Biochemist: The target is 2-amino-4-hydroxy-6-hydroxymethyldihydropteridine diphosphokinase from Prevotellaceae, and the binder is a 90-residue minibinder. Here are the two sequences.
Target sequence: MMHSVIISLASNHDAKQNLNEARRCLAQIFSNVKYSNELLTDPINAKRKDKYLNQLAQFESAFDAEQINSRLKAVEQQIGRTDEDRQQGIVRIDLDLLQHDEQRYHLKDWERPYVQKLLPEL
Starting binder sequence: NEEERRRNERILAALVKRAKTFDFTMELAKSAGKLKELEAPLKEAFNEIQNTMDAAAKASDDPEFKKRVDKIAMDFIVGYLRLVKEAENQ

Structural biologist: Everything we discuss here, structures and binding outcomes alike, comes out of a model; none of it has been measured.

Biochemist: Up, down, or flat: binding after p.Phe46Ile + p.Gln50Tyr? Both positions are on the binder's helix 2. Phe46 has no steady contact with the target, and Gln50 only grazes the target's Phe63 and Arg71.

Structural biologist: Down, and by a large margin, in the prediction. The starting design stays the working design. Tyr50 now sits against the target's Arg71, and binder residues Asn47 and Asn51 pick up contacts with Phe63 and Gln67, while binder Ile77 loses Arg71. Those contacts don't account for so large a drop, and the pair can't be split into separate effects.

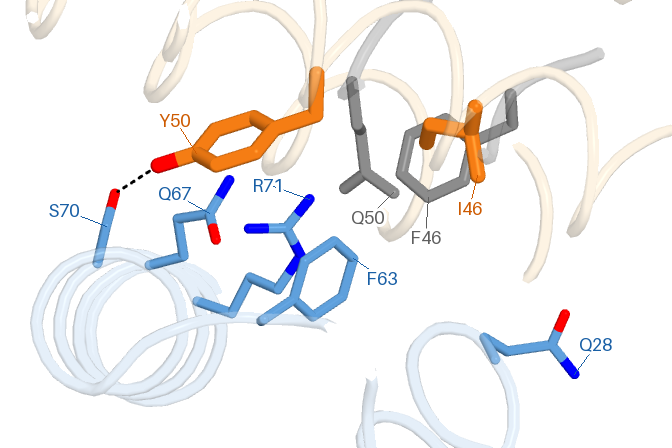
Close-up of p.Gln50Tyr and p.Phe46Ile, with old side chains in gray, new ones in orange and the target's Gln28, Phe63, Gln67, Ser70 and Arg71 in blue. Throughout, dashed lines are the polar contacts of just the one model drawn; a bond that most other predictions lack is treated as absent in the text.

Biochemist: p.Glu88Arg: keep or toss, binding-wise? Glu88, near the end of the binder's helix 3, forms a salt bridge with the target's Arg24 and lies against it.

Structural biologist: Keep; predicted binding improves, and this variant becomes the working design. Arg88 forms a salt bridge with the target's Glu21 instead, though it still lies close to Arg24, a like charge. Binder Lys85 gives up its own salt bridge with Glu21, and binder Tyr80 gains an H-bond to the target's Gln28. My inference is that the new pairing with Glu21 more than pays for the crowding of positive charge.

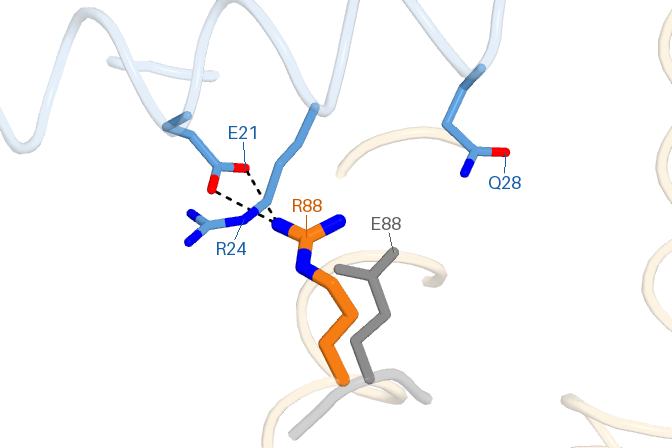
Close-up of p.Glu88Arg beside the target's Glu21, Arg24 and Gln28.

Biochemist: What happens to binding if we go with p.Asp54Phe + p.Leu81Tyr? Asp54, on helix 2, has an H-bond to the target's Gln67 and a salt bridge with its Arg71. Leu81, on helix 3, is packed among the target's Cys25, Gln28, Ile29, Val75 and Gln78.

Structural biologist: It gets much weaker, as modelled, so the working design is unchanged. The model can't place the variant reliably, so there are no new contacts to read. Phe54 can't form a salt bridge with Arg71, and Tyr81 is bulkier than leucine and carries a polar hydroxyl. Either change could plausibly hurt, but the variant doesn't say which one does.

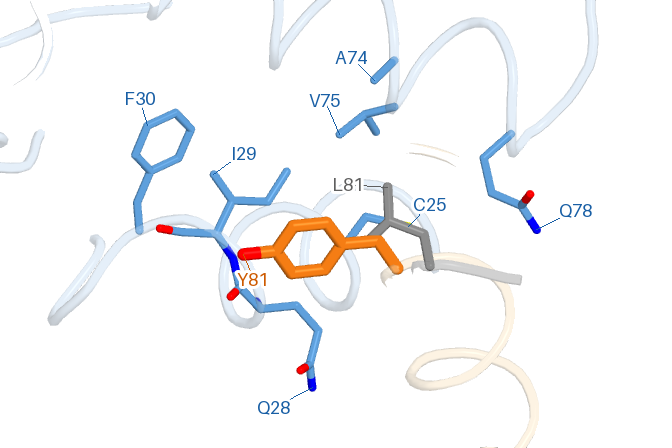
Close-up of p.Leu81Tyr, with the variant laid onto the earlier design's pose and the target's Cys25, Gln28, Ile29, Phe30, Ala74, Val75 and Gln78 shown.

Biochemist: Does p.Asp70Glu + p.Val78Ala reduce how well the binder holds onto the target? Both are on helix 3. Asp70 sits near the target's Glu66, a like charge, and Val78 packs against the target's Ala74, Gln77 and Gln78.

Structural biologist: No, the predicted hold becomes firmer, and this variant is the new working design. Glu70 gains an H-bond to the target's Ser70, perhaps because it is longer than aspartate, though Glu66 is still nearby. Ala78 keeps only Gln77. Elsewhere, binder Lys43 now H-bonds to the backbone of the target's Gln28, and binder Asp75 to Gln77. The gain belongs to the pair; neither substitution can claim it alone.

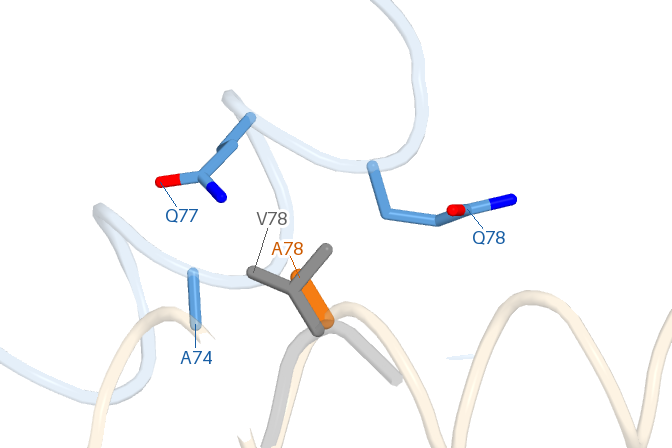
Close-up of p.Val78Ala beside the target's Ala74, Gln77 and Gln78.

Biochemist: Characterise the effect of p.Met74Leu on binding. Met74, on helix 3, lies against the target's Ser70 and Lys73.

Structural biologist: Neutral: predicted binding is about the same, and the working design keeps Met74. Leu74 touches the target's Lys73, Ala74 and Gln77, while binder Glu70 loses its H-bond to Ser70. One nonpolar side chain replaces another of similar size, which probably explains the small effect.

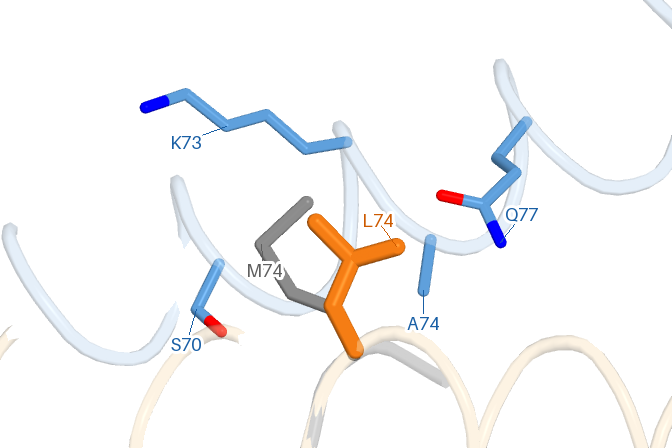
Close-up of p.Met74Leu beside the target's Ser70, Lys73, Ala74 and Gln77.

Biochemist: Consider p.Met74Asp, at the same position. Does it raise, lower, or preserve binding to the target?

Structural biologist: Lowers it, and severely, in the prediction; Met74 stays. Asp74 makes only slight contact with the target's Ser70 and doesn't pair with the neighbouring Lys73. The H-bonds from binder Glu70 to Ser70 and from binder Asp75 to Gln77 disappear too. A likely reason is that a short, charged side chain can't replace the nonpolar contact methionine provides.

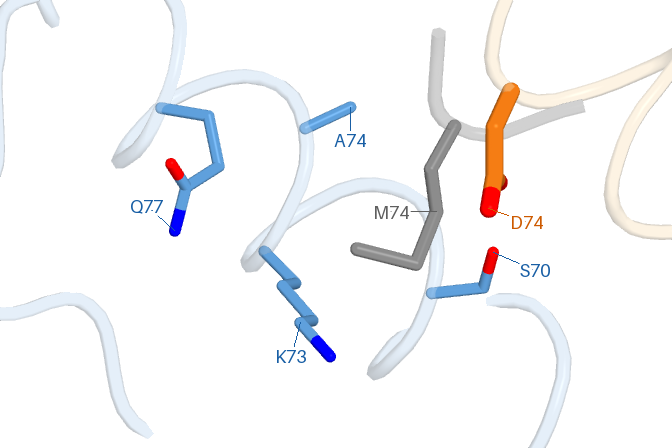
Close-up of p.Met74Asp beside the target's Ser70, Lys73, Ala74 and Gln77.

Biochemist: Up, down, or flat: binding after p.Arg82Thr? Arg82, on helix 3, has only a light contact with the target's Gln78.

Structural biologist: Down, the model predicts, so Arg82 stays. Thr82 has the same light contact with Gln78. Binder Glu70 loses its H-bond to the target's Ser70, but p.Met74Leu lost that as well at no predicted cost. The contacts leave this result unexplained.

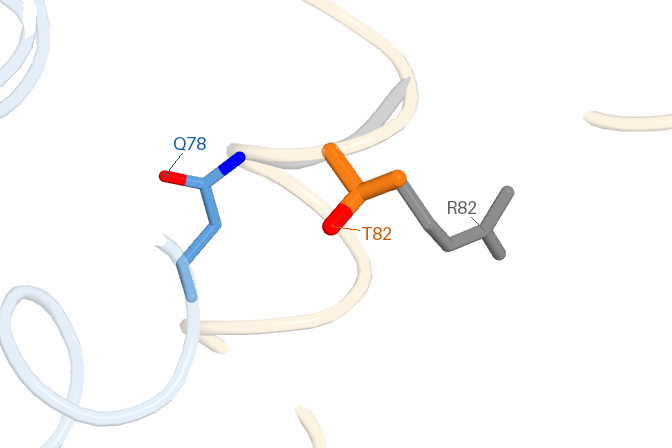
Close-up of p.Arg82Thr beside the target's Gln78.

Biochemist: p.Lys43Arg + p.Val84Ala: keep or toss, binding-wise? Lys43, on helix 2, H-bonds to the backbone of the target's Gln28 and lies against that residue. Val84, on helix 3, packs on Gln28 too.

Structural biologist: Toss; predicted binding worsens, and the working design stands. Arg43 keeps the backbone H-bond and adds one to the Gln28 side chain, whereas Ala84 hardly reaches Gln28. The smaller alanine giving up nonpolar contact is a reasonable suspect, but this variant alone can't separate the two.

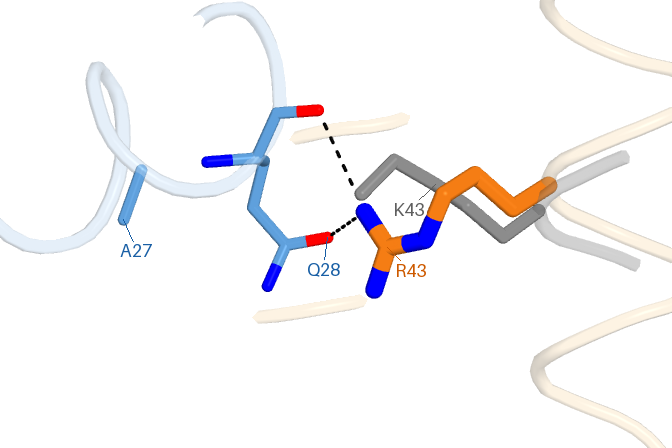
Close-up of p.Lys43Arg beside the target's Ala27 and Gln28.

Biochemist: What happens to binding if we go with p.Gln50Asp? In the working design, Gln50 H-bonds to the target's Arg71.

Structural biologist: It gets far weaker, according to the model, so Gln50 stays. Asp50 does form a salt bridge with Arg71, but binder Asp54 loses its own salt bridge with that same arginine. Binder Lys58 also loses its salt bridge with the target's Asp64, and Lys43 its H-bond to the backbone of Gln28. It looks as though a second acid competes for Arg71 rather than adding to the grip.

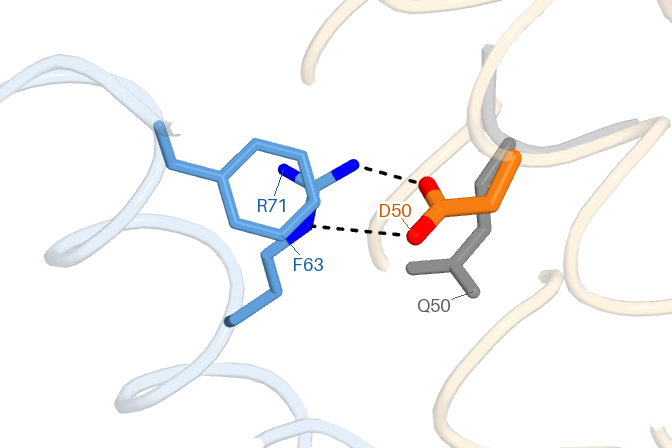
Close-up of p.Gln50Asp beside the target's Phe63 and Arg71.

Biochemist: Does p.Asp75Asn reduce how well the binder holds on? Asp75, on helix 3, H-bonds to the target's Gln77.

Structural biologist: No, the predicted hold is essentially unaffected, and the working design keeps Asp75. Asn75 makes the same H-bond to Gln77. Since asparagine is similar in size but uncharged, the negative charge seems to matter little here.

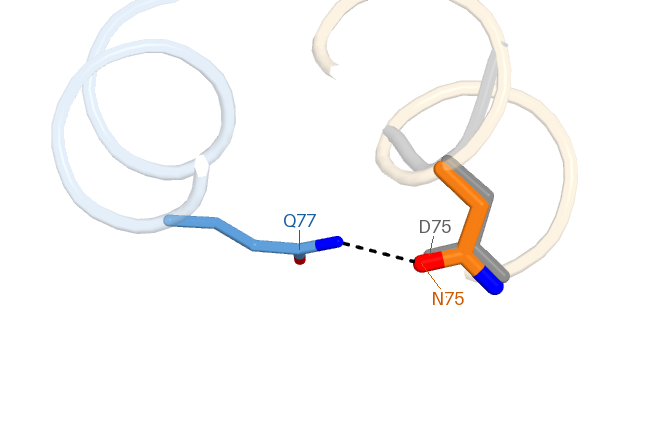
Close-up of p.Asp75Asn beside the target's Gln77.

Biochemist: Characterise the effect of p.Ala78Thr + p.Leu81Met. Ala78 packs on the target's Gln77, and Leu81 on its Cys25, Gln28, Val75 and Gln78.

Structural biologist: Unfavourable: predicted binding suffers badly, and neither substitution is carried forward. Thr78 has only faint contact with the target's Ala74 and Gln78. Met81 loses Gln28 but touches Ile29 and Ala74, so it is hardly short of contacts. Binder Asp75 loses its H-bond to Gln77. The contact changes don't clearly explain the size of the drop, or which substitution is behind it.

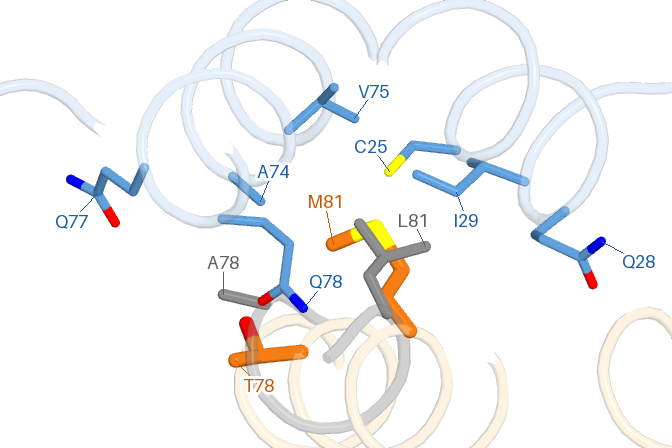
Close-up of p.Leu81Met and p.Ala78Thr beside the target's Cys25, Gln28, Ile29, Ala74, Val75, Gln77 and Gln78.

Biochemist: Consider p.Met74Val. Does it raise, lower, or preserve binding? Met74 still lies against the target's Ser70 and Lys73.

Structural biologist: Raises it, in the prediction, and Val74 joins the working design. Val74 keeps Ser70 and Lys73 and adds the target's Ala74, which binder Ala78 now touches as well. Binder Asp54 loses its H-bond to Gln67. A compact nonpolar side chain seems to suit this spot.

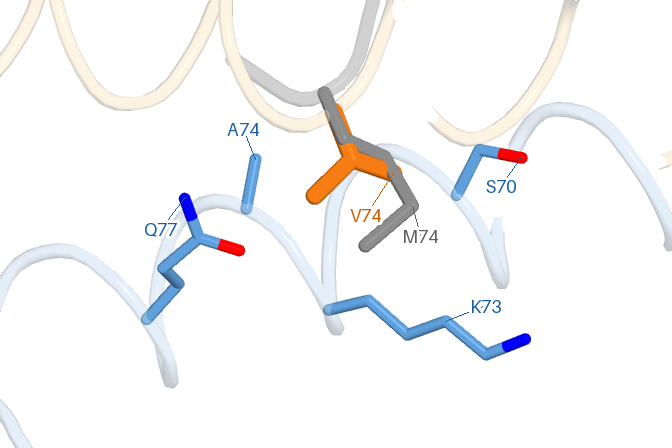
Close-up of p.Met74Val beside the target's Ser70, Lys73, Ala74 and Gln77.

Biochemist: Up, down, or flat: binding after p.Leu81Ala? Leu81 still packs on the target's Cys25, Gln28, Val75 and Gln78.

Structural biologist: Down, with a large predicted loss, so Leu81 stays. Ala81 keeps only Gln78. This time position 81 changes alone, and the likely reason is simple: alanine is too small to cover the nonpolar surface that leucine does.

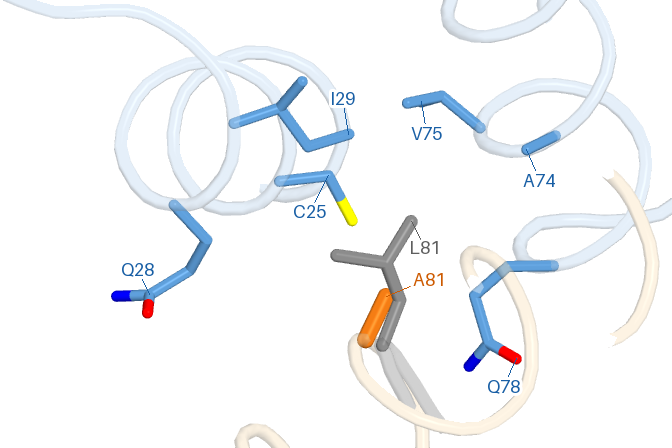
Close-up of p.Leu81Ala beside the target's Cys25, Gln28, Ile29, Ala74, Val75 and Gln78.

Biochemist: p.Lys43Arg on its own: keep or toss, binding-wise? Lys43 H-bonds to the backbone of the target's Gln28.

Structural biologist: Either. Predicted binding is about the same, and the working design keeps lysine. Arg43 holds that H-bond and adds one to the Gln28 side chain, with no visible benefit. That shifts suspicion for the earlier double variant towards p.Val84Ala, though the background has since changed.

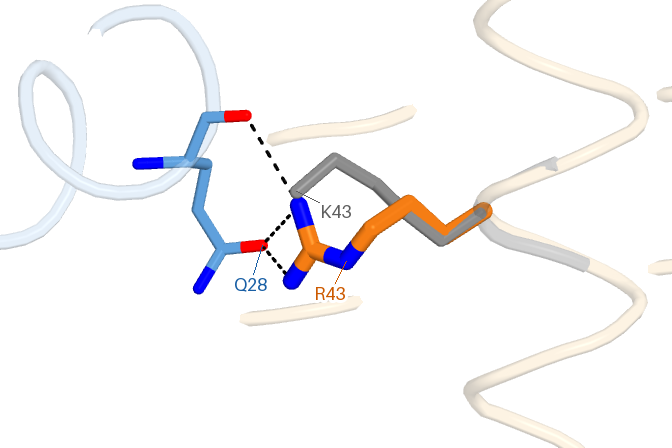
Close-up of p.Lys43Arg beside the target's Gln28.

Biochemist: What happens to binding if we go with p.Ala78Leu? Ala78 packs on the target's Ala74 and Gln77.

Structural biologist: It gets weaker, by the model's estimate, so Ala78 stays. Leu78 touches the same two residues, but binder Gln50 loses its H-bond to Arg71. The bulkier side chain may be disturbing the fit around it.

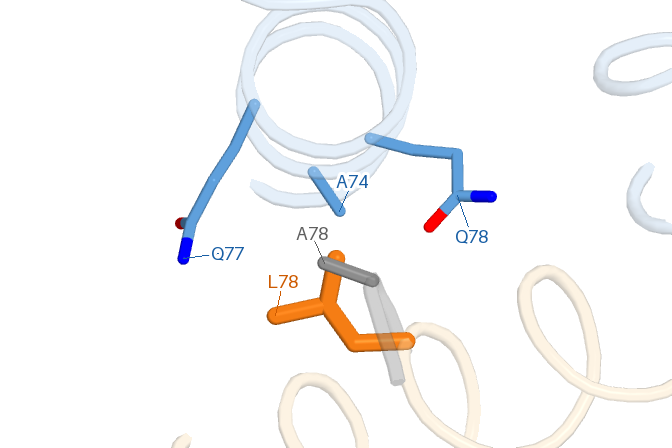
Close-up of p.Ala78Leu beside the target's Ala74, Gln77 and Gln78.

Biochemist: Does p.Glu70Val reduce how well the binder holds onto the target? Glu70 now has an H-bond to the target's Ser70 and a salt bridge with its Lys73.

Structural biologist: No, the predicted hold is roughly unchanged, and the working design keeps Glu70. Val70 only brushes Ser70, while binder Asp54 regains an H-bond to Gln67, which may offset part of the loss. The polar contacts of Glu70 seem to contribute little overall.

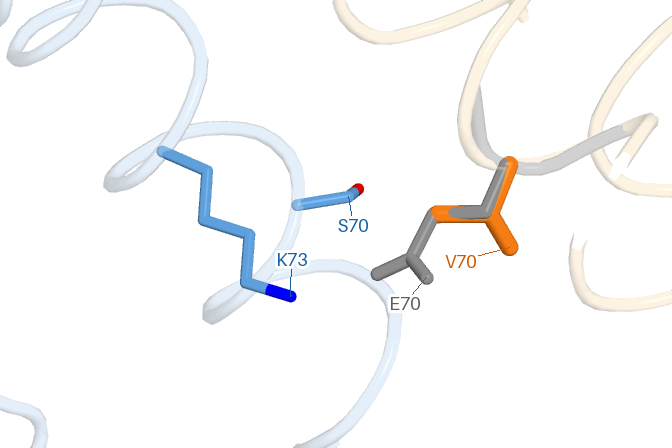
Close-up of p.Glu70Val beside the target's Ser70 and Lys73.

Biochemist: So which design comes out best?

Structural biologist: The one carrying p.Asp70Glu + p.Met74Val + p.Val78Ala + p.Glu88Arg, predicted to bind far better than the start.
Final binder sequence: NEEERRRNERILAALVKRAKTFDFTMELAKSAGKLKELEAPLKEAFNEIQNTMDAAAKASDDPEFKKRVEKIAVDFIAGYLRLVKEARNQ

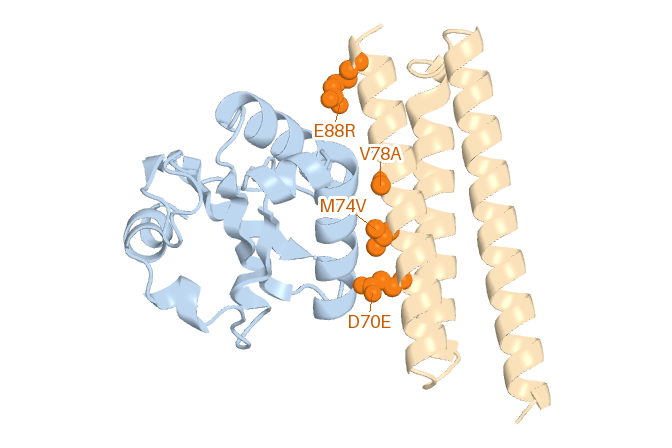
The whole final complex, with the target in pale blue, the binder in pale orange and the side chains that differ from the start as orange spheres.

Biochemist: What does this target want from a binder?

Structural biologist: Above all, the predictions favor a well-fitted nonpolar strip along the binder's helix 3. Position 81 wants leucine: alanine alone costs a great deal, and tyrosine and methionine both appear in variants that fail badly, though each with a partner. Position 74 wants a compact nonpolar side chain, with valine ahead of methionine and leucine, and aspartate to be avoided. Position 78 favors small alanine over leucine. Valine at 84 looks worth keeping, on less direct evidence.

Biochemist: And the polar positions?

Structural biologist: Arginine at 88, near the target's Glu21, is favored over glutamate. Around the target's Arg71, the predictions favor Gln50 beside Asp54, not a second acid at 50; replacing Asp54 was tried only alongside a change at Leu81, so its own weight is unknown. Arg82 is better kept than swapped for threonine, for reasons the contacts don't show. Other positions are tolerant: lysine or arginine at 43, aspartate or asparagine at 75, glutamate or valine at 70. An extra H-bond there is no guarantee of a gain, so protect the nonpolar fit first.